Client: The target is the alkaline phosphatase synthesis transcriptional regulatory protein PhoP from Pirellulaceae.

Target sequence: MSRSTNAKILLVEAERVLADLTAFRLELLGYDLTVVSEGAQARDYLRRSPIDLMIVDTKLPEGDGIEWLTELRLEFKADDFPVMMFSLDPSLESVRRAILAGAQDYLITPFDPTVLEEKVQNLLMLGVTA

Starting antibody Fv: VH: QVKLVESGGGVVQPGRSLRLSCEASGFTSDLSQYHWVRQAPGKGLEWVAVIRLQTNKKYYADSVKGRFTISRDNSKNTVFMQMDSLRAEDTAVYYCHRVALRRRKSFFYWGQGTLVTVSS VL: DIQMTQSPSTLSASVGDRVTITCRASQFIFFYLAWYQQKPGKAPKLLIYKISKLASGVPSRFSGSGSETHFTLTISSLQPDDVATYYCQELSVYPYTFGQGTKVEIK

A model of the two together, with the target as the first chain:
């Protein structure tokens, strides 16, 4: 980053190793990462600070992250920021649920870090409202 | 404001090489992707290659993999495509297409194209 | 590789008509779909990205919609300036495949 112009990413991920690896890879590219482990923490953060992208796991301490996203999207619309889901579930059914809940992309874990980096770039470049 | 100028096209025999250039003027940043897209006469668009400047990663269509190489010169804001072992089916207009992110907005630029003709 | 199938190949319509072009992907491409307009002898021009977002300077008579593998480009009231060939492109998985194109003509 030039520090003031780098995209702001909120990562909502309770699994520590995945969160640390993801943050490390994205910070190397100059992004401004905030990592929280719970949906409640993410909601509190969003009410105080704007972001350019949220990454959220389908497994949260509160339960199903897809259902959590459905509720979040009542307050924060897709046009506010794109969402990418992290998930162990590769099924098309889970992907469809995520899209209906208001996600713009879905990344199966574990992943190739290159795929993460390219999806993040594309979501920031091709998904941001003018 | 931003202009893309392709150069390096021409007429060559099969098996020969050409090097295409795409020079960007105006705003330039490392948050750009440069694509090469080609169009054979009377045909549709075909994606050929990309270089992602943020990560320096490069990707190619199967039809050109191993024969074409995309590269960049950061000091001159120029992207190149080295085309080796050219075949008649590579005959096309080659467009440079830039996707850039600036101030949280995406910008999309196309060059005017440069013609490559491969014939015996 | 993802195959992108456009229909129709050629479309003739009158000025003022509503025009719809479809694009079908061979697999799920999320929101990574763009539409381009190309006039003879000219470079392509981006019309729509992320399925439904209008590019800067594109008239509001153009719109995009769709989900999963079925996408549409709509021109609500065809104008003479809209005579061109239209392409969809997926930007989900390399290689970034274009549809075959749809030629739009005034009748």
């Amino acid at each position: 980053m030039s520090r003031s112009t780098n995209a702001k990413i909120l990562l909502v991920e309770a699994e520590r190793v995945l969160a640390d690896l993801t943050a490390f890879r994205l910070e190397l590219l100059g992004y401004d990462l905030t990592v929280v482990s719970e949906g409640a923490q993410a909601r509190d953060y969003l009410r105080r600070s704007p972001i350019d992208l949220m990454i959220v796991d389908t497994k949260l301490p509160e339960g199903d992250g897809i259902e959590w996203l459905t509720e979040l999207r009542l307050e924060f619309k897709a046009d506010d920021f794109p969402v990418m889901m992290f998930s162990l579930d590769p099924s098309l059914e889970s992907v469809r649920r995520a899209i209906l809940a208001g996600a713009q992309d879905y990344l199966i874990t574990p992943f190739d870090p290159t795929v993460l980096e390219e999806k993040v770039q594309n979501l920031l470049m091709l998904g941001v409202t003018a | 404001q931003v202009k893309l100028v392709e150069s390096g096209g021409g007429v060559v025999q099969p098996g020969r090489s050409l090097r295409l250039s795409c020079e960007a003027s105006g705003f330039t940043s490392d948050l750009s992707q440069y694509h090469w897209v080609r169009q054979a006469p009377g045909k549709g668009l075909e994606w050929v290659a990309v270089i992602r400047l943020q990560t320096n990663k490069k990707y190619y269509a199967d039809s050109v993999k191993g024969r074409f190489t995309i590269s960049r010169d950061n000091s001159k804001n120029t992207v190149f495509m080295q085309m080796d072992s050219l075949r008649a089916e590579d005959t096309a207009v080659y467009y440079c297409h830039r996707v850039a992110l600036r101030r949280r907005k995406s910008f999309f630029y196309w060059g005017q194209g440069t013609l490559v003709t491969v014939s015996s | 590789d993802i195959q992108m199938t456009q229909s129709p190949s050629t479309l003739s319509a009158s000025v003022g008509d509503r025009v719809t072009i479809t694009c079908r992907a061979s697999q799920f491409i999320f929101f990574y779909l763009a539409w381009y307009q190309q006039k003879p002898g000219k470079a392509p021009k981006l019309l729509i990205y992320k399925i439904s977002k209008l590019a800067s300077g594109v008239p509001s008579r153009f719109s995009g919609s769709g989900s999963e593998t079925h996408f549409t480009l709509t021109i609500s009231s065809l104008q003479p300036d809209d005579v061109a060939t239209y392409y969809c492109q997926e930007l989900s998985v390399y290689p970034y495949t274009f549809g075959q194109g749809t030629k739009v003509e005034i009748k």

Consultant: Every structure and binding outcome here is a computed prediction, with no laboratory measurement behind it.

Client: Numbering each chain sequentially, with H: for heavy, L: for light and target residues unprefixed, is H:K105Q better, worse or the same for binding?

Consultant: About the same, by prediction. In CDR-H3, H:Lys105 only grazes Ala130, and glutamine only grazes Thr129, so the charge seems dispensable. The starting design remains our template, the best so far.

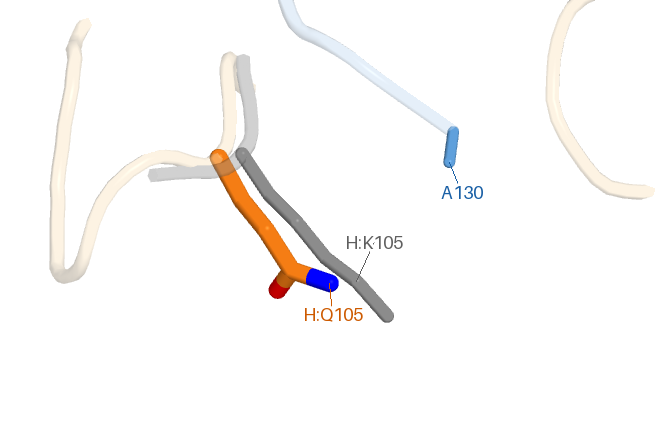
H:K105Q beside Ala130, with the old side chain gray, the new one orange and target residues blue. Dashes in these pictures mark polar contacts in a single prediction; the description keeps to bonds found in a majority of the models.

Client: Which direction does affinity move with H:R52D?

Consultant: Sharply downward, as modelled. H:Arg52 in CDR-H2 hydrogen-bonds to Gln121, Asn122 and the Glu118 backbone. Aspartate merely rests against Gln121, and the pose shifts, costing neighboring hydrogen bonds despite some new contacts. It is probably too short, and repelled by Glu118.

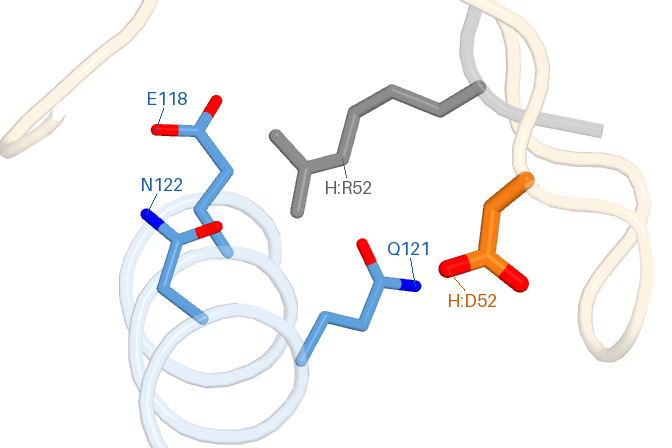
H:R52D with the target's Glu118, Gln121 and Asn122.

Client: H:Q33L with L:Y32R: keep or toss?

Consultant: Toss; predicted binding is far worse. In the template, H:Gln33 hydrogen-bonds to Gln121 and Asn122, and L:Tyr32 to Asp105. The candidate cannot be placed reliably, so its contacts are unknown, and neither substitution can be singled out.

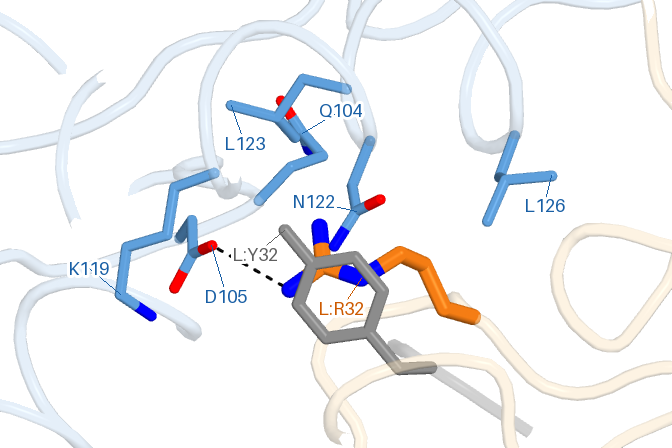
L:Y32R near the target's Asp105, Asn122 and Leu126.

Client: Is L:Y32L better than the template, worse or the same?

Consultant: Far worse, by prediction, with no dependable binding arrangement. Leucine lacks both the ring and the hydroxyl that this CDR-L1 tyrosine presents to Asp105, suggesting that hydrophobicity alone is insufficient.

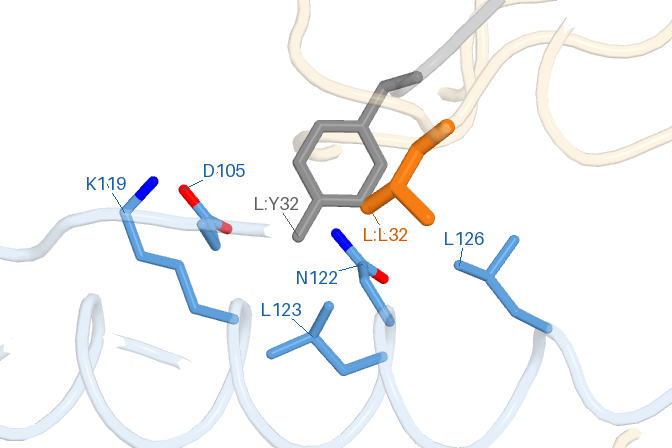
L:Y32L with the target's Asp105, Leu123 and Leu126.

Client: Which way does affinity go with L:F31S?

Consultant: Downward, in the model. L:Phe31 lies against Ile99 and Gln104, whereas serine just brushes Gln104. The small polar side chain probably leaves too much surface uncovered.

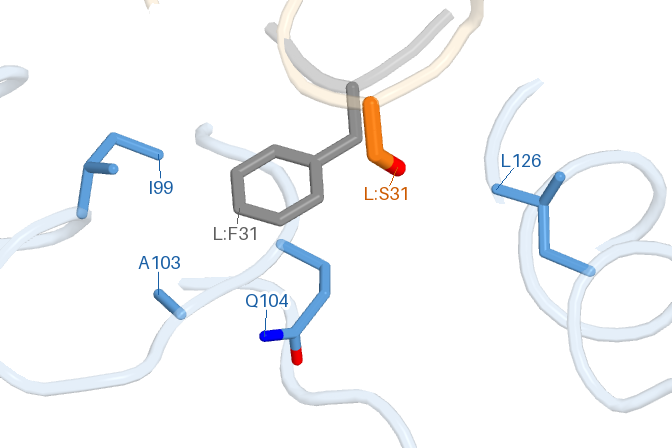
L:F31S beside the target's Ile99 and Gln104.

Client: L:S92Y: keep or toss, binding-wise?

Consultant: Keep; predicted binding improves, and this becomes the template. L:Ser92 in CDR-L3 has no steady contact, while tyrosine just reaches Asp105 and Lys119. Its length may help, though such light contacts hardly explain the gain.

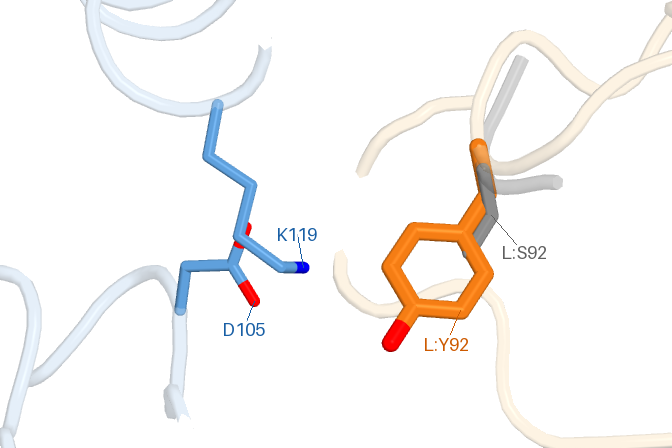
L:S92Y with the target's Asp105 and Lys119.

Client: Is H:K57N better, worse or the same?

Consultant: About the same, as computed, so the template stands. H:Lys57 skims Thr114 and Glu118. Asparagine hydrogen-bonds to Glu118, but contacts elsewhere with Asn6 and Leu126 disappear, perhaps offsetting that.

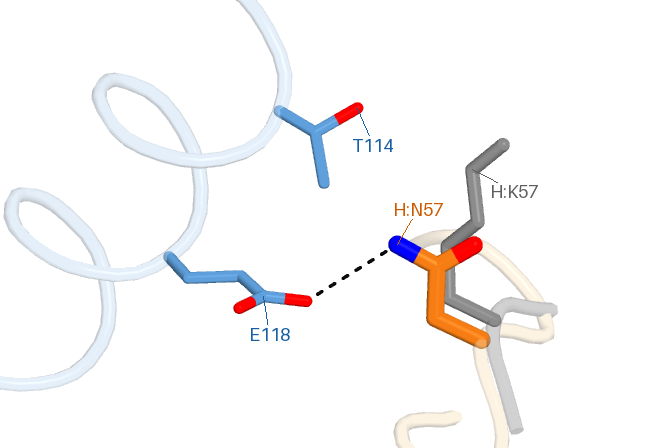
H:K57N beside the target's Thr114 and Glu118.

Client: Where does affinity move with H:L101W plus L:Y32G?

Consultant: Downward, by prediction. H:Leu101 touches Met125; tryptophan adds Ala7 and Leu124, including a hydrogen bond to the latter's backbone. Glycine, however, gives up the hold of L:Tyr32 on Asp105 and Leu126. That loss may dominate, but the pair does not separate the effects.

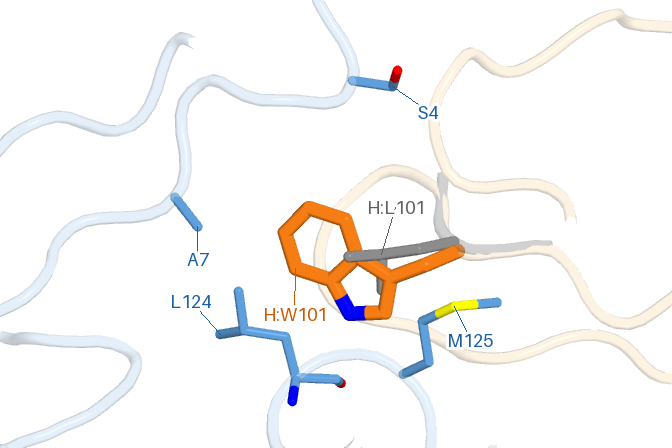
H:L101W with the target's Ala7, Leu124 and Met125.

Client: L:F28N: keep or toss?

Consultant: Toss; modelled binding worsens greatly. L:Phe28 in CDR-L1 sits on a helix, against Leu92, Val95, Arg96 and Ile99. Asparagine scarcely reaches Val95 and Ile99, and its amide seems poorly suited to this largely hydrophobic patch.

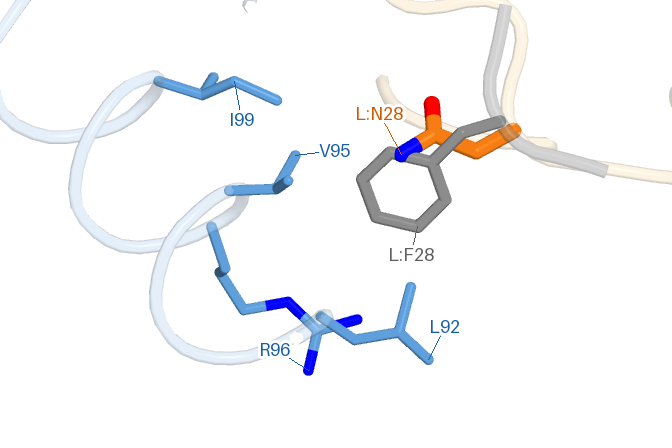
L:F28N with the target's Leu92, Val95, Arg96 and Ile99.

Client: Is L:F31G with L:Y92D better, worse or the same?

Consultant: Far worse, by prediction, and no trustworthy pose emerges. Glycine removes a ring that meets Gln104 and Leu123, while aspartate would put negative charge near Asp105. Either could contribute.

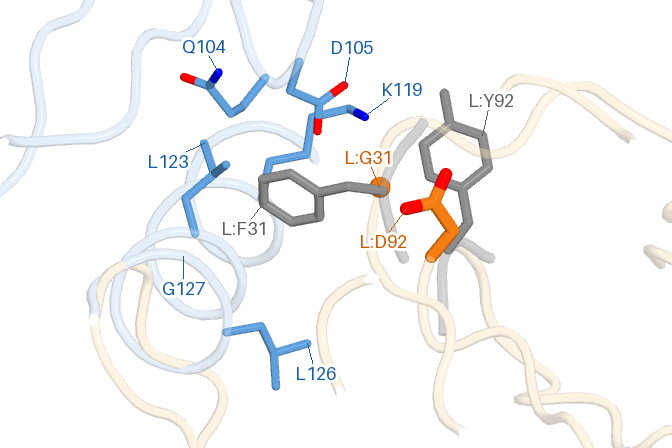
L:F31G and L:Y92D laid onto the earlier design's pose, near the target's Gln104, Asp105, Lys119 and Leu123.

Client: Which direction does affinity take with L:Y32R alone?

Consultant: Downward, as computed. Arginine still meets Asp105 and Leu126, adding a salt bridge to Asp105 and hydrogen bonds to Asn122 and the Gln104 backbone. But H:Gln33 loses its bonds to Gln121 and Asn122, and H:Arg52 its bond to the Glu118 backbone. Local gains apparently come at the heavy chain's expense.

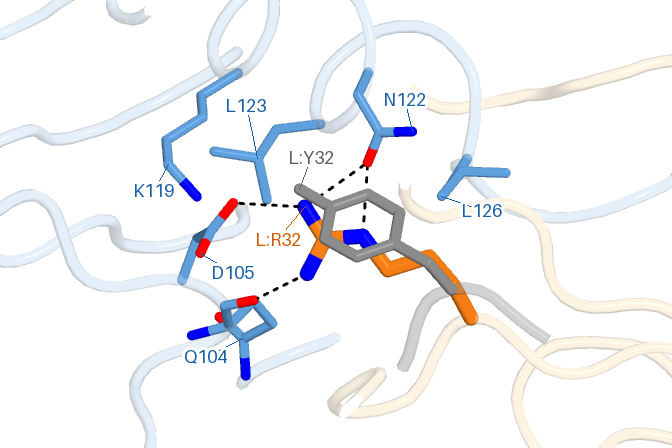
L:Y32R among the target's Gln104, Asp105, Asn122 and Leu126.

Client: H:L101R: keep or toss?

Consultant: Keep; binding is predicted to improve, making this the template. Like leucine, arginine lies against Met125, but it also forms a salt bridge with Asp52 and a hydrogen bond to the Leu124 backbone. Its long stem and charged tip seem to suit a hydrophobic spot bordered by an acid.

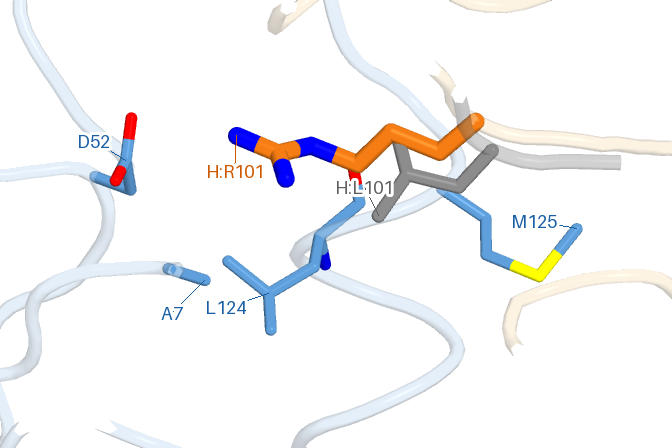
H:L101R with the target's Asp52, Leu124 and Met125.

Client: Is L:Y32F with L:Y94F better, worse or the same?

Consultant: Better, in the model, and both enter the template. L:Phe32 gives up the Asp105 hydrogen bond and settles against Asn122, Leu123 and Leu126, while either ring at L:94 only grazes Glu118. H:Arg52 gains a salt bridge to Glu118, although H:Gln33 loses its bonds to Gln121 and Asn122, so those are apparently not essential. The contacts change more at L:32, but neither substitution is tested alone.

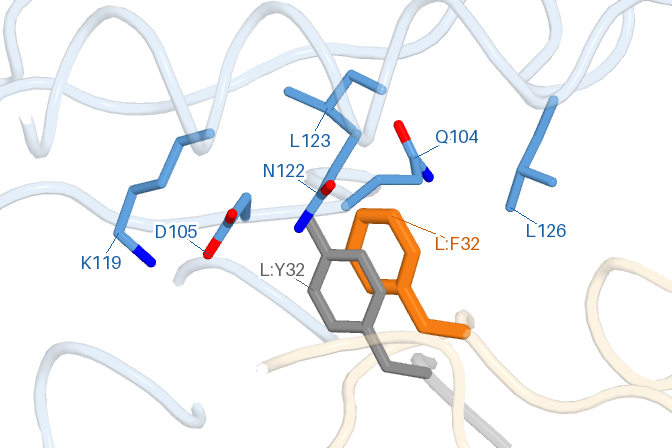
L:Y32F beside the target's Asp105, Asn122, Leu123 and Leu126.

Client: Which way does affinity move with H:Y59F plus L:Y92I?

Consultant: Steeply downward, by prediction. In this template, L:Tyr92 hydrogen-bonds to Asp105 and Lys119; isoleucine retains only the backbone's bond to Asn122. H:Phe59 stays against Glu118 but cannot hydrogen-bond to it as tyrosine does. Either missing hydroxyl may matter.

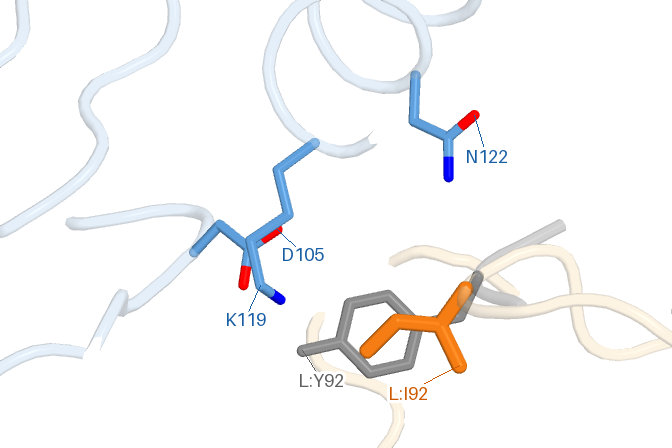
L:Y92I with the target's Asp105, Lys119 and Asn122.

Client: H:R101L with L:Y92S: keep or toss?

Consultant: Toss; expected binding is much weaker. Reverting to leucine preserves contact with Met125 but forfeits the bonds to Asp52 and Leu124, while serine loses Asp105 and Lys119. This agrees with the earlier separate gains at these positions.

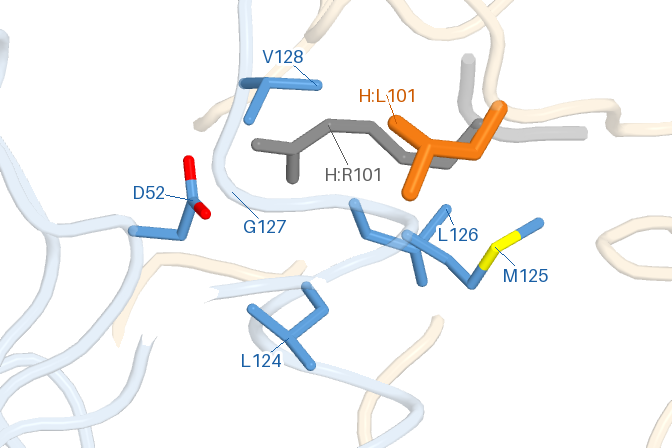
H:R101L near the target's Asp52, Leu124 and Met125.

Client: Is H:R52M with L:F32M better, worse or the same?

Consultant: Worse, as modelled. L:Met32 touches the same residues as phenylalanine. H:Met52 still leans on Gln121 but loses the Glu118 salt bridge and the hydrogen bonds to Gln121 and Asn122. That polar loss is a plausible cause, though it is not isolated.

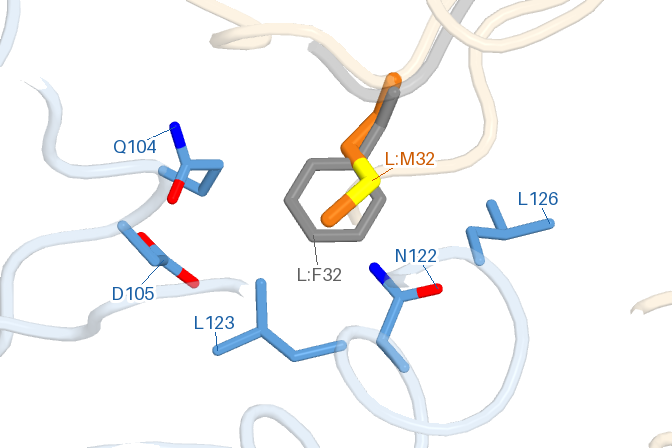
L:F32M with the target's Asn122, Leu123 and Leu126.

Client: Which design comes out best overall?

Consultant: The one carrying H:L101R, L:Y32F, L:S92Y and L:Y94F. It is predicted to bind far better than the start, with a confidently modelled interface.

Its sequence is: VH: QVKLVESGGGVVQPGRSLRLSCEASGFTSDLSQYHWVRQAPGKGLEWVAVIRLQTNKKYYADSVKGRFTISRDNSKNTVFMQMDSLRAEDTAVYYCHRVARRRRKSFFYWGQGTLVTVSS VL: DIQMTQSPSTLSASVGDRVTITCRASQFIFFFLAWYQQKPGKAPKLLIYKISKLASGVPSRFSGSGSETHFTLTISSLQPDDVATYYCQELYVFPYTFGQGTKVEIK

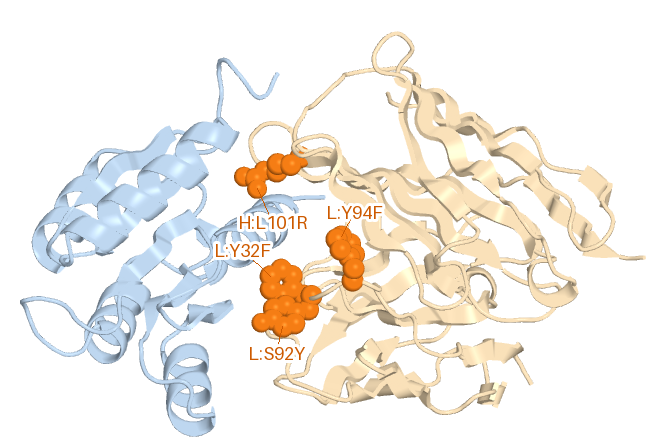
The whole final complex, with the target pale blue, the binder pale orange and side chains that differ from the start as orange spheres.

Client: What does this target want from a binder?

Consultant: The predictions favor polar partners along the helix bearing Glu118, Gln121 and Asn122, especially arginine at H:52, supported by tyrosine at H:59. At that helix's end, they favor arginine at H:101, reaching past Met125 to Asp52.

On the light chain they favor aromatic rings: phenylalanine at L:28 over Val95 and Ile99, at L:31 and L:32 around Leu123 and Leu126, and tyrosine at L:92 toward Asp105 and Lys119. The preference for phenylalanine over tyrosine at L:32 rests on a paired change. L:Phe30, L:Tyr49 and H:Ser106 also line the interface but are untested, while H:57 and H:105 tolerate the polar swaps tried.

The predictions disfavor aspartate at H:52, small polar residues at L:28 or L:31, and nonaromatic side chains at L:32, even one that adds a salt bridge.